Mutation series on a minibinder against a Sedimenticola hemerythrin domain-containing protein

The target was a hemerythrin domain-containing protein from Sedimenticola.

Target sequence: MFNFFKRKAKSQPQPCAEITAPNTTIAYDSQLVAALKDDHQSLLMHYMKIEKKAKEQRFREVCSELAQFKYLFHQHIMTENVKLYVYLNRTISRDSDQCETVKAMRRDMRHIGKAVNQFIDRYNVWPWSTALEIDFITDLQEIGKALVERIKTEEEHLYPLYNPPVLEENL

Starting binder sequence: MEEKFAREFKKLSPEDQEKLRRKFRRLGRYMARGKISSETAEAVTEIVFDFLEMGLPELAYEFGQVLLRLDRQ

Predicted structure:
């Protein structure tokens, strides 16, 4: 059941010169936000490629591109959950407005993530029925709207919360 | 880290111990099916946040880091 911890113990060390969340060994990653923003650009580029191919009725190619999009989407979400939100859990005051914002954004992302997964899984079959061919563009554009709005909110309101600790006495 | 997990797990309430056992069993089933799936990612996230709520943030971080590296295979 807990074999996952054995691999980690054998593969250390990590650079330890960096700043950590208070009273922990959880490192602040100064490149994390930039990497997450790069993920957003990649997701948007793949979305646009899928939309173009769908409008050209190249549905076999769309299925191939959806698989790549699914991979990038899952990697992005996992990175946010295990690096960004874990760090913020330890650096943002429990009873602050910022804490409520982070909780709300995580909850909203879970809903968006489920919608994106359901969308991709619906169309991750080949060949498509006529119903799937008819519905795809509308479903894709609804997902695209949700993704664009979420990305904007993350970059404007969530990612700015990811900072080194405010520790005048601690550095 | 396996040793730290064992120590902290013993301190948890029986309810929290059983919650983690169920979620690790579910994760194990998803991973036995091969490639990392959306169900695997969701299961990892639930465990990470359970660790956070149980006051075990370093375990949450280290567990998440291991799984993030495995996903890149």
């Amino acid at each position: 059941m807990f074999n996952f911890f054995k691999r980690k113990a054998k593969s250390q060390p990590q650079p330890c010169a960096e700043i950590t969340a208070p009273n922990t060994t959880i490192a602040y990653d100064s490149q994390l936000v930039a990497a997450l923003k790069d993920d957003h650009q990649s997701l948007l580029m793949h979305y646009m490629k899928i939309e173009k191919k769908a409008k050209e009725q190249r549905f076999r190619e769309v299925c191939s591109e959806l698989a790549q999009f699914k991979y990038l989407f899952h990697q992005h979400i996992m990175t946010e959950n295990v690096k960004l939100y874990v760090y913020l859990n330890r650096t943002i005051s429990r009873d602050s407005d910022q804490c409520e914002t982070v909780k709300a954004m995580r909850r909203d992302m879970r809903h968006i993530g489920k919608a994106v997964n359901q969308f991709i899984d619906r169309y991750n079959v080949w060949p498509w029925s006529t119903a799937l061919e008819i519905d795809f563009i509308t479903d894709l554009q609804e997902i695209g709207k949700a993704l664009v709005e979420r990305i904007k909110t993350e970059e404007e309101h969530l990612y700015p919360l990811y900072n080194p600790p405010v520790l005048e006495e601690n550095l | 880290m396996e040793e730290k997990f064992a120590r902290e797990f013993k301190k948890l309430s029986p309810e929290d111990q059983e919650k983690l056992r169920r979620k690790f069993r579910r994760l194990g089933r998803y991973m036995a099916r091969g490639k990392i799936s959306s169900e695997t990612a969701e299961a990892v996230t639930e465990i990470v946040f359970d660790f956070l709520e149980m006051g075990l943030p370093e375990l949450a971080y280290e567990f998440g880091q291991v799984l993030l590296r495995l996903d890149r295979q």

All structures and binding outcomes described here were predicted by computer, and none was measured in an experiment.

Step 1 made the mutation Y61->D in helix 4 of the starting binder, where the tyrosine lay against target I26 and V86. Predicted binding improved. The aspartate still touched I26 but no longer reached V86, and binder R21 lost contact with target M1. The site may suit a small polar group better than an aromatic ring, although the contacts alone did not explain the gain. This variant became the template, the best design so far and the one on which the next mutation was made.

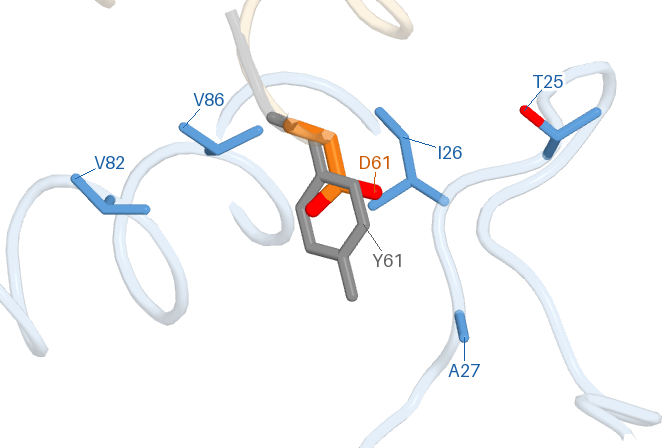
Y61->D near target I26, A27 and V86, with the old side chain in gray, the new one in orange and target residues in blue. The close-ups each come from a single predicted structure, whose polar contacts are dashed; the text counts only contacts that most of the models share.

Step 2 tried M1->D at the binder's N-terminus, where the methionine rested on target F5. Predicted binding was essentially unchanged. The aspartate found no lasting partner, while binder F24 picked up target M1. A hydrophobic contact from the very end of a chain, often a mobile place, probably contributed little. The template kept its methionine.

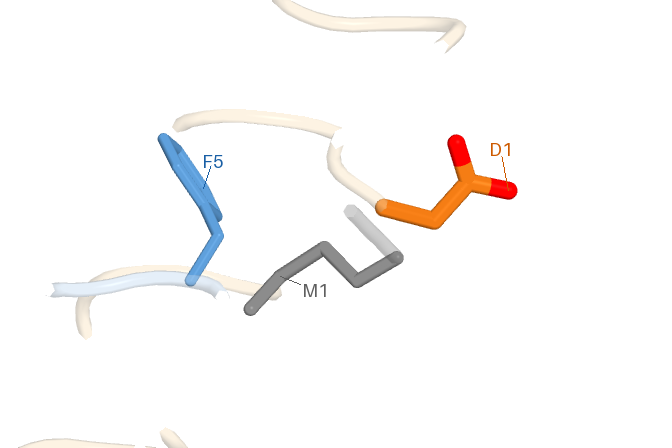
M1->D on the binder, shown with target F5.

Step 3 combined F24->I in helix 2 with L70->Y in helix 4. Binder F24 sat among target F2, F4 and F5, and L70 touched target R7. By the model, the double mutant was about as likely to bind as the template. The smaller isoleucine reached only F4, the tyrosine stayed against R7, and binder E2 came away from target F5. An aliphatic group may be enough at position 24, or the two mutations may have offset each other. Neither was kept.

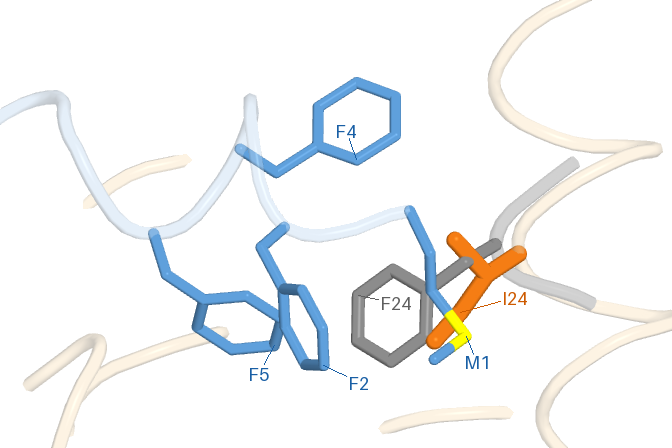
F24->I alongside target M1, F2, F4 and F5.

Step 4 introduced E58->R in helix 4. The glutamate lay along target loop residues T24 and T25 and formed a hydrogen bond to the T25 backbone. Predicted binding was greatly reduced. The variant could not be placed on the target with confidence, so no new contacts could be read. Arginine is longer, opposite in charge and unable to accept hydrogen bonds through its side chain, any of which might have spoiled the fit to the loop. The mutation was dropped.

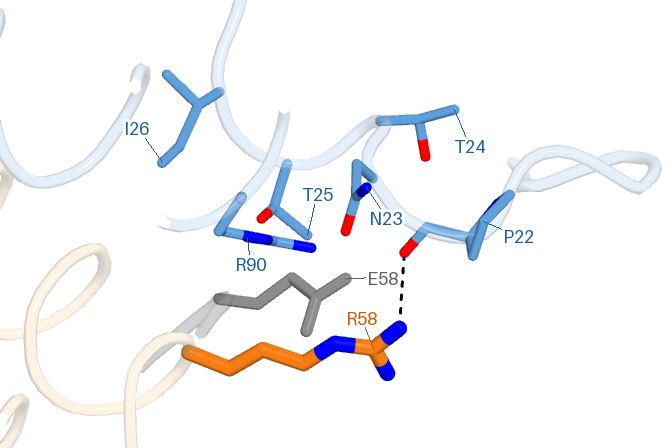
E58->R with the target stretch from P22 to I26 and target R90.

In step 5, F49->W enlarged an aromatic residue in helix 3 that touched target N81, Y85 and R106. The model rated this variant more likely to bind. The tryptophan lay against target R106 and R110. Binder A41 and E42 gained contact with target H74, as did V48 with N81, while binder T45 lost a hydrogen bond to N81 and L68 left target M78. A broad indole ring can stack well with arginine, but the benefit could also have come from helix 3 settling differently. W49 entered the template.

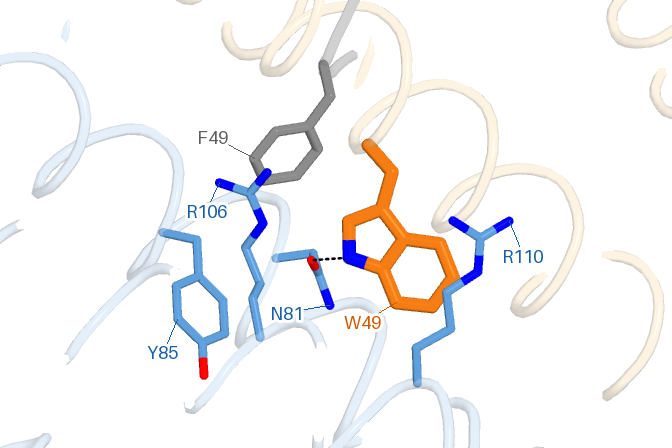
F49->W among target N81, Y85, R106 and R110.

Step 6 made T45->I, one turn away in helix 3, where the threonine touched only target N81. The result was improved predicted binding. Isoleucine kept that contact and extended to target I77 and M78, so replacing a hydroxyl with more hydrocarbon probably covered this hydrophobic patch better. Elsewhere, binder W49 exchanged target R110 for Y85 and E58 gained a hydrogen bond to target T25, while V48 and L52 lost target N81 and Y85, respectively. I45 was carried forward.

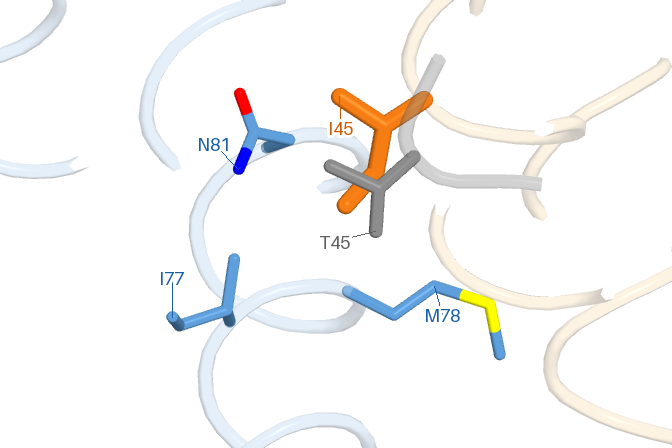
T45->I facing target I77, M78 and N81.

Step 7 paired I45->Q with D61->Y. In the template, I45 covered target I77, M78 and N81, and D61 touched target I26. This design was far less likely to bind, by the model. Glutamine retained only I77, while the tyrosine touched I26 and V86 and formed a hydrogen bond to the backbone of target A27. Binder W49 lost its hydrogen bond to N81, and E58 lost its bonds to target T25. New polar links joined binder S38 to target K70 and binder E46 to target R110, although binder K23 also came near that like-charged arginine. Both mutations undid earlier gains, so both plausibly contributed. The template stayed as it was.

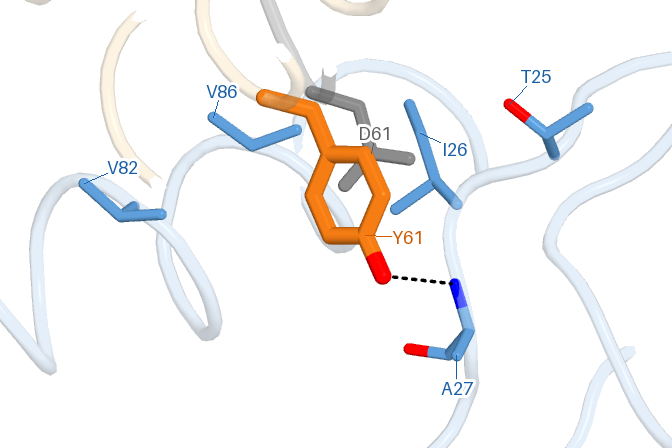
D61->Y beside target I26, A27 and V86.

Step 8 tested S38->I in helix 3, where the serine sat against target H74. Predicted binding was reduced, even though the isoleucine touched target K70 and N117 as well as H74. These neighbors are all polar or charged, and a branched hydrophobic group may have screened them from water while offering no hydrogen bond in return. The serine was retained.

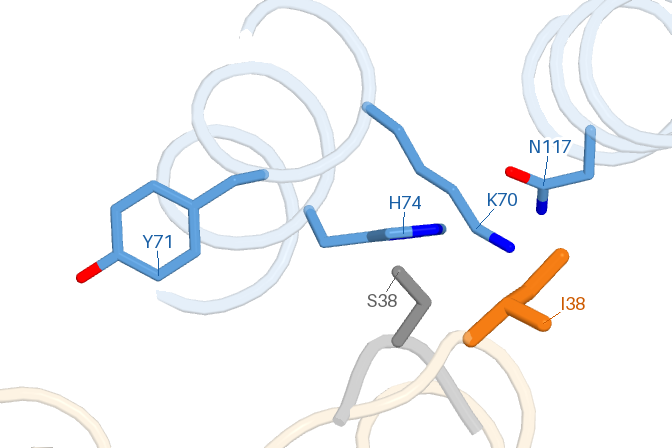
S38->I with target K70, Y71, H74 and N117.

Step 9 placed Q65->R in helix 4, at a glutamine that only grazed target V82 and K83. There was no appreciable change in predicted binding. The arginine lay against K83, bringing two positive charges together, and binder F5 gained contact with target M1. The added packing and the repulsion may have roughly cancelled. The mutation was not adopted.

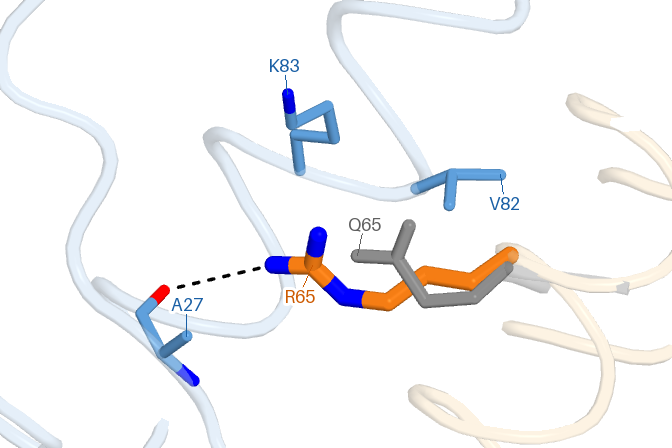
Q65->R near target A27, V82 and K83.

Step 10 made I36->M in the loop between binder helices 2 and 3, where the isoleucine had no persistent contact with the target. Predicted binding stayed about level. The longer, flexible methionine reached target M78, but this evidently added little, perhaps because binder I45 already lay against that residue. I36 remained in the template.

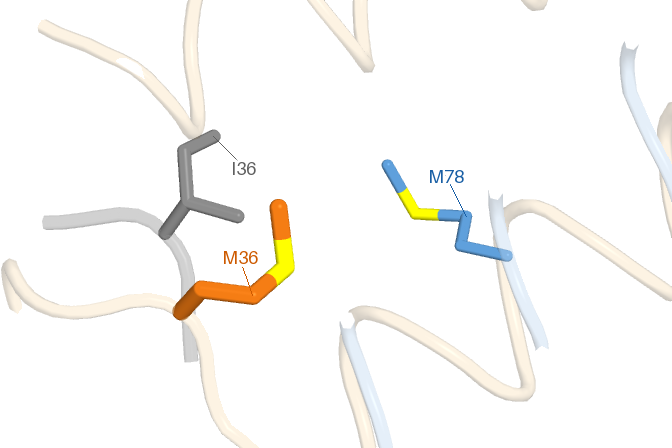
I36->M shown with target M78.

Step 11 introduced F9->D in helix 1, replacing a ring that leaned on target F2. The model found the variant much less likely to bind. The aspartate made no stable contact, and the loss spread: binder M1 left target F5, and binder F5 left both target F2 and F5. New salt bridges from binder E46 to target R106 and R110 did not compensate. A charge in this aromatic cluster probably loosened the hold of helix 1 on the target's N-terminal phenylalanines. F9 was kept.

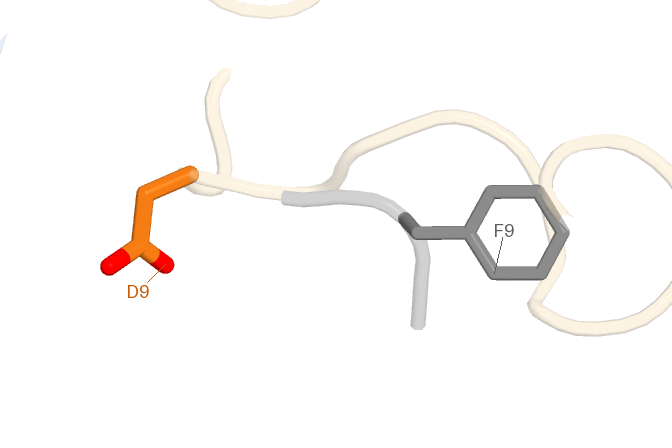
F9->D, with the earlier binder overlaid on the new pose.

Step 12 joined S38->D with L70->A. The serine had touched target H74, and the leucine target R7. Together the mutations left predicted binding about the same. The aspartate kept H74 and formed a salt bridge with target K70, but also sat near the negative charge of target D121. The alanine lost R7, and binder L67 gained target F4. Attraction and repulsion may have balanced at position 38, though a gain there could also have masked a loss at position 70. Neither mutation went forward.

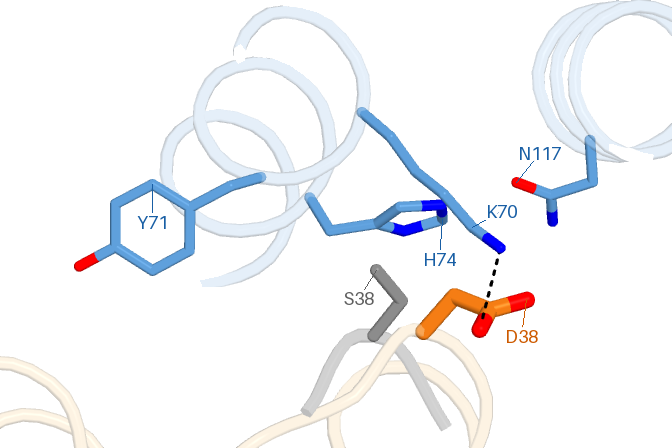
S38->D among target K70, Y71, H74 and N117.

Step 13 tried Q65->I at the helix 4 glutamine that brushed target V82 and K83. By the model, the variant was neither more nor less likely to bind. Isoleucine made only glancing contact with V82. With polar, charged and hydrophobic residues all faring alike, position 65 appeared to be peripheral to the interface. The template was left alone.

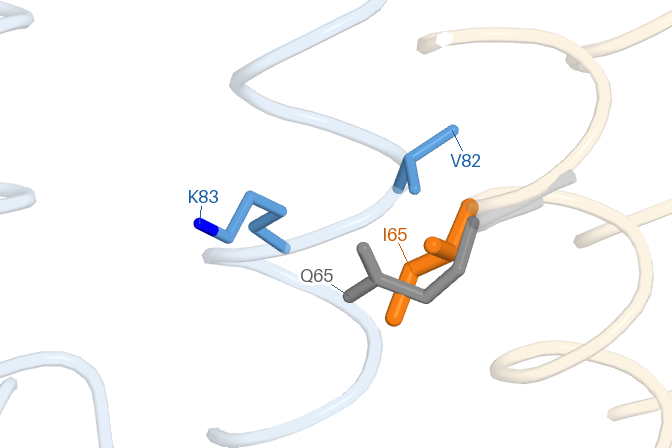
Q65->I next to target V82 and K83.

Step 14 combined W49->F with D61->F. The tryptophan formed a hydrogen bond to target N81 and lay against Y85 and R106, while the aspartate touched target I26. The pair reduced predicted binding. F49 touched the same residues without the hydrogen bond, and F61 reached target I26 and V86, as tyrosine had. Binder E42 lost its hydrogen bond to target N117, I45 lost target I77, and E58 lost I26. The result fitted the idea that a ring at position 61 was unfavorable, but this step alone could not separate the mutations. Both were set aside.

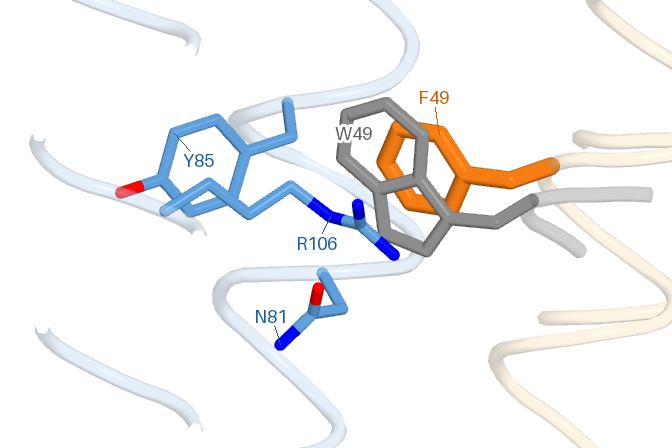
W49->F with target N81, Y85 and R106.

Step 15 made two mutations in helix 4, E58->N and L67->M. The glutamate ran along target T24, T25 and I26, hydrogen bonding to the backbone and side chain of T25, and the leucine just reached target M78. Predicted binding was improved. The shorter asparagine still touched T24 and preserved the bonds to T25, which suggested that they did not need a negative charge. The methionine settled against target F4, and binder E2 gained contact with target F5. A neater fit at the loop, fuller cover of F4, or both could have been responsible. N58 and M67 joined the template together.

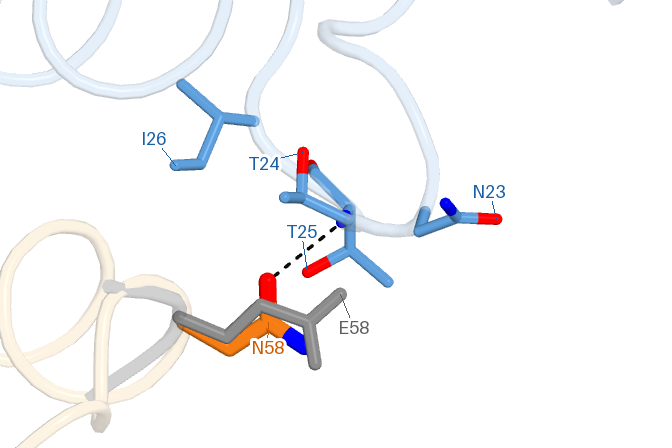
E58->N along target N23, T24, T25 and I26.

Step 16 tested E2->I at the start of helix 1. The glutamate touched target F5 and K6, and its backbone formed a hydrogen bond with that of target F5. Predicted binding was effectively unchanged. The isoleucine held no regular contact, binder F24 lost target F2, and P57 gained target T24. As in step 2, contacts from the binder's N-terminal tip seemed dispensable. The mutation was not kept.

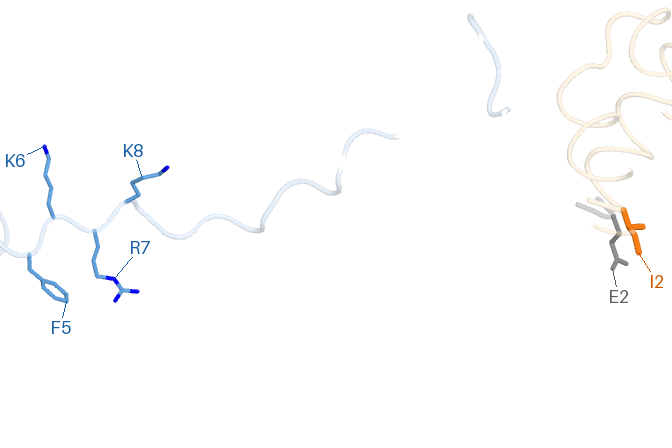
E2->I near target F5, K6, R7 and K8.

Step 17 introduced V48->Q in helix 3, where the valine lightly touched target N81, V82 and V86. This made the design less likely to bind, by the model. The glutamine pressed against V82 and V86 and formed a hydrogen bond to the V82 backbone. Binder W49, P57 and N58 gained contacts with target N89, T24 and T25, respectively, but I45 lost target I77, E42 lost its bond to target N117, and E2 left target K6. Fitting a longer polar group beside two valines may have cost more, in lost hydration and displaced neighbors, than the new bond returned. V48 stayed.

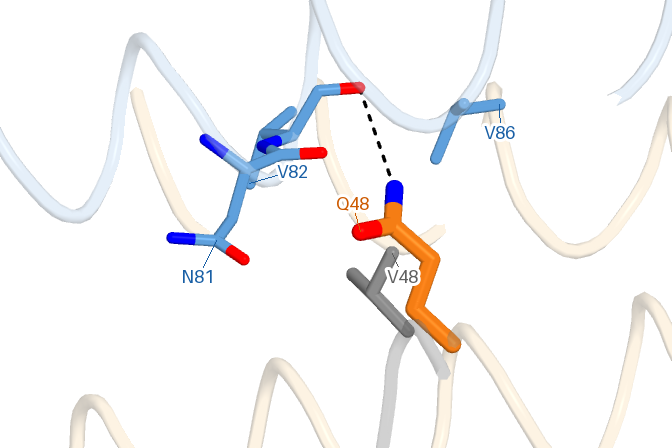
V48->Q facing target N81, V82 and V86.

Step 18 made W49->F by itself, at the tryptophan that bonded to target N81 and rested on Y85 and R106. Predicted binding held about steady. Phenylalanine touched the same residues without the hydrogen bond, and binder P57 and N58 gained contacts with target T24 and T25. This pointed to D61->F as the likelier cause of the decline in step 14, although the template had changed in between. It also suggested that the advantage of tryptophan in step 5 depended on the surrounding sequence. The template retained W49.

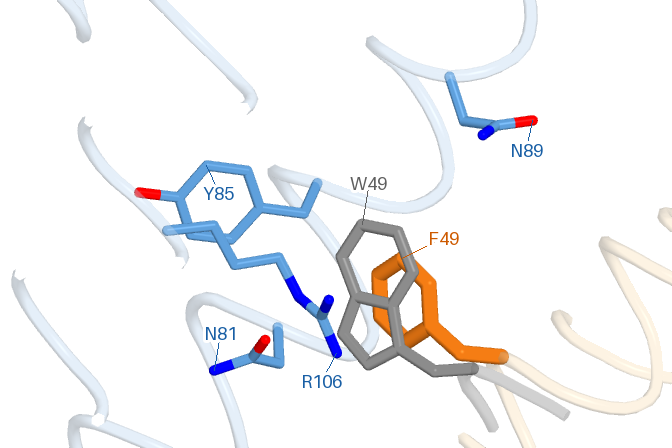
W49->F beside target N81, Y85, N89 and R106.

The best design overall was the template from step 15, carrying T45->I, F49->W, E58->N, Y61->D and L67->M. By the model it was far more likely to bind than the starting binder, and its interface was predicted with confidence.

Final binder sequence: MEEKFAREFKKLSPEDQEKLRRKFRRLGRYMARGKISSETAEAVIEIVWDFLEMGLPNLADEFGQVMLRLDRQ

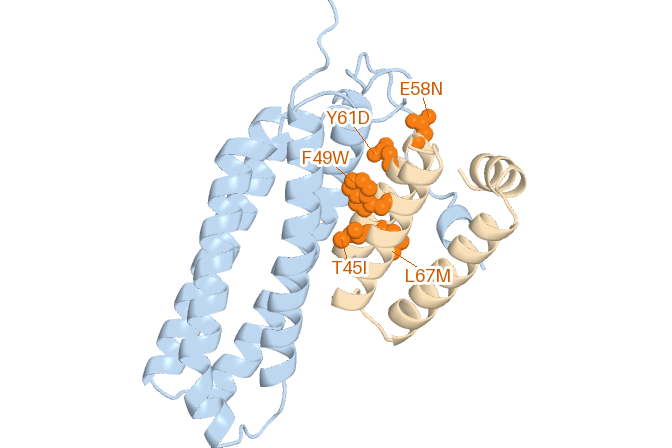
The whole final complex, with the target in pale blue, the binder in pale orange and the side chains that differ from the start as orange spheres.

The predictions favored a binder that surrounded the target's N-terminal F2, F4 and F5 with hydrophobic side chains, here binder F5, F9, F24, L27, M31, F51, F63 and M67. Aspartate in place of F9 was very costly, whereas isoleucine at position 24 was tolerated in a double mutant. Along the target's helical surface, they favored hydrophobic isoleucine at binder position 45 against target I77 and M78, compact valine at 48, and an aromatic ring at 49 against target Y85 and R106. At the target loop from T24 to I26, they favored a side chain at 58 able to accept hydrogen bonds from T25, either asparagine or glutamate, and a small aspartate at 61.

The choices to avoid, by the model, were a charge such as aspartate at binder position 9, arginine at 58, aromatic rings at 61, polar replacements at 45 or 48, and a branched hydrophobic residue at 38 among the target's polar groups. Positions 1, 2, 36 and 65, and probably 70, were indifferent to the mutations tried. Extra contacts alone did not reliably improve predicted binding, which appeared to depend more on matching each side chain to the size and polarity of the patch it faced.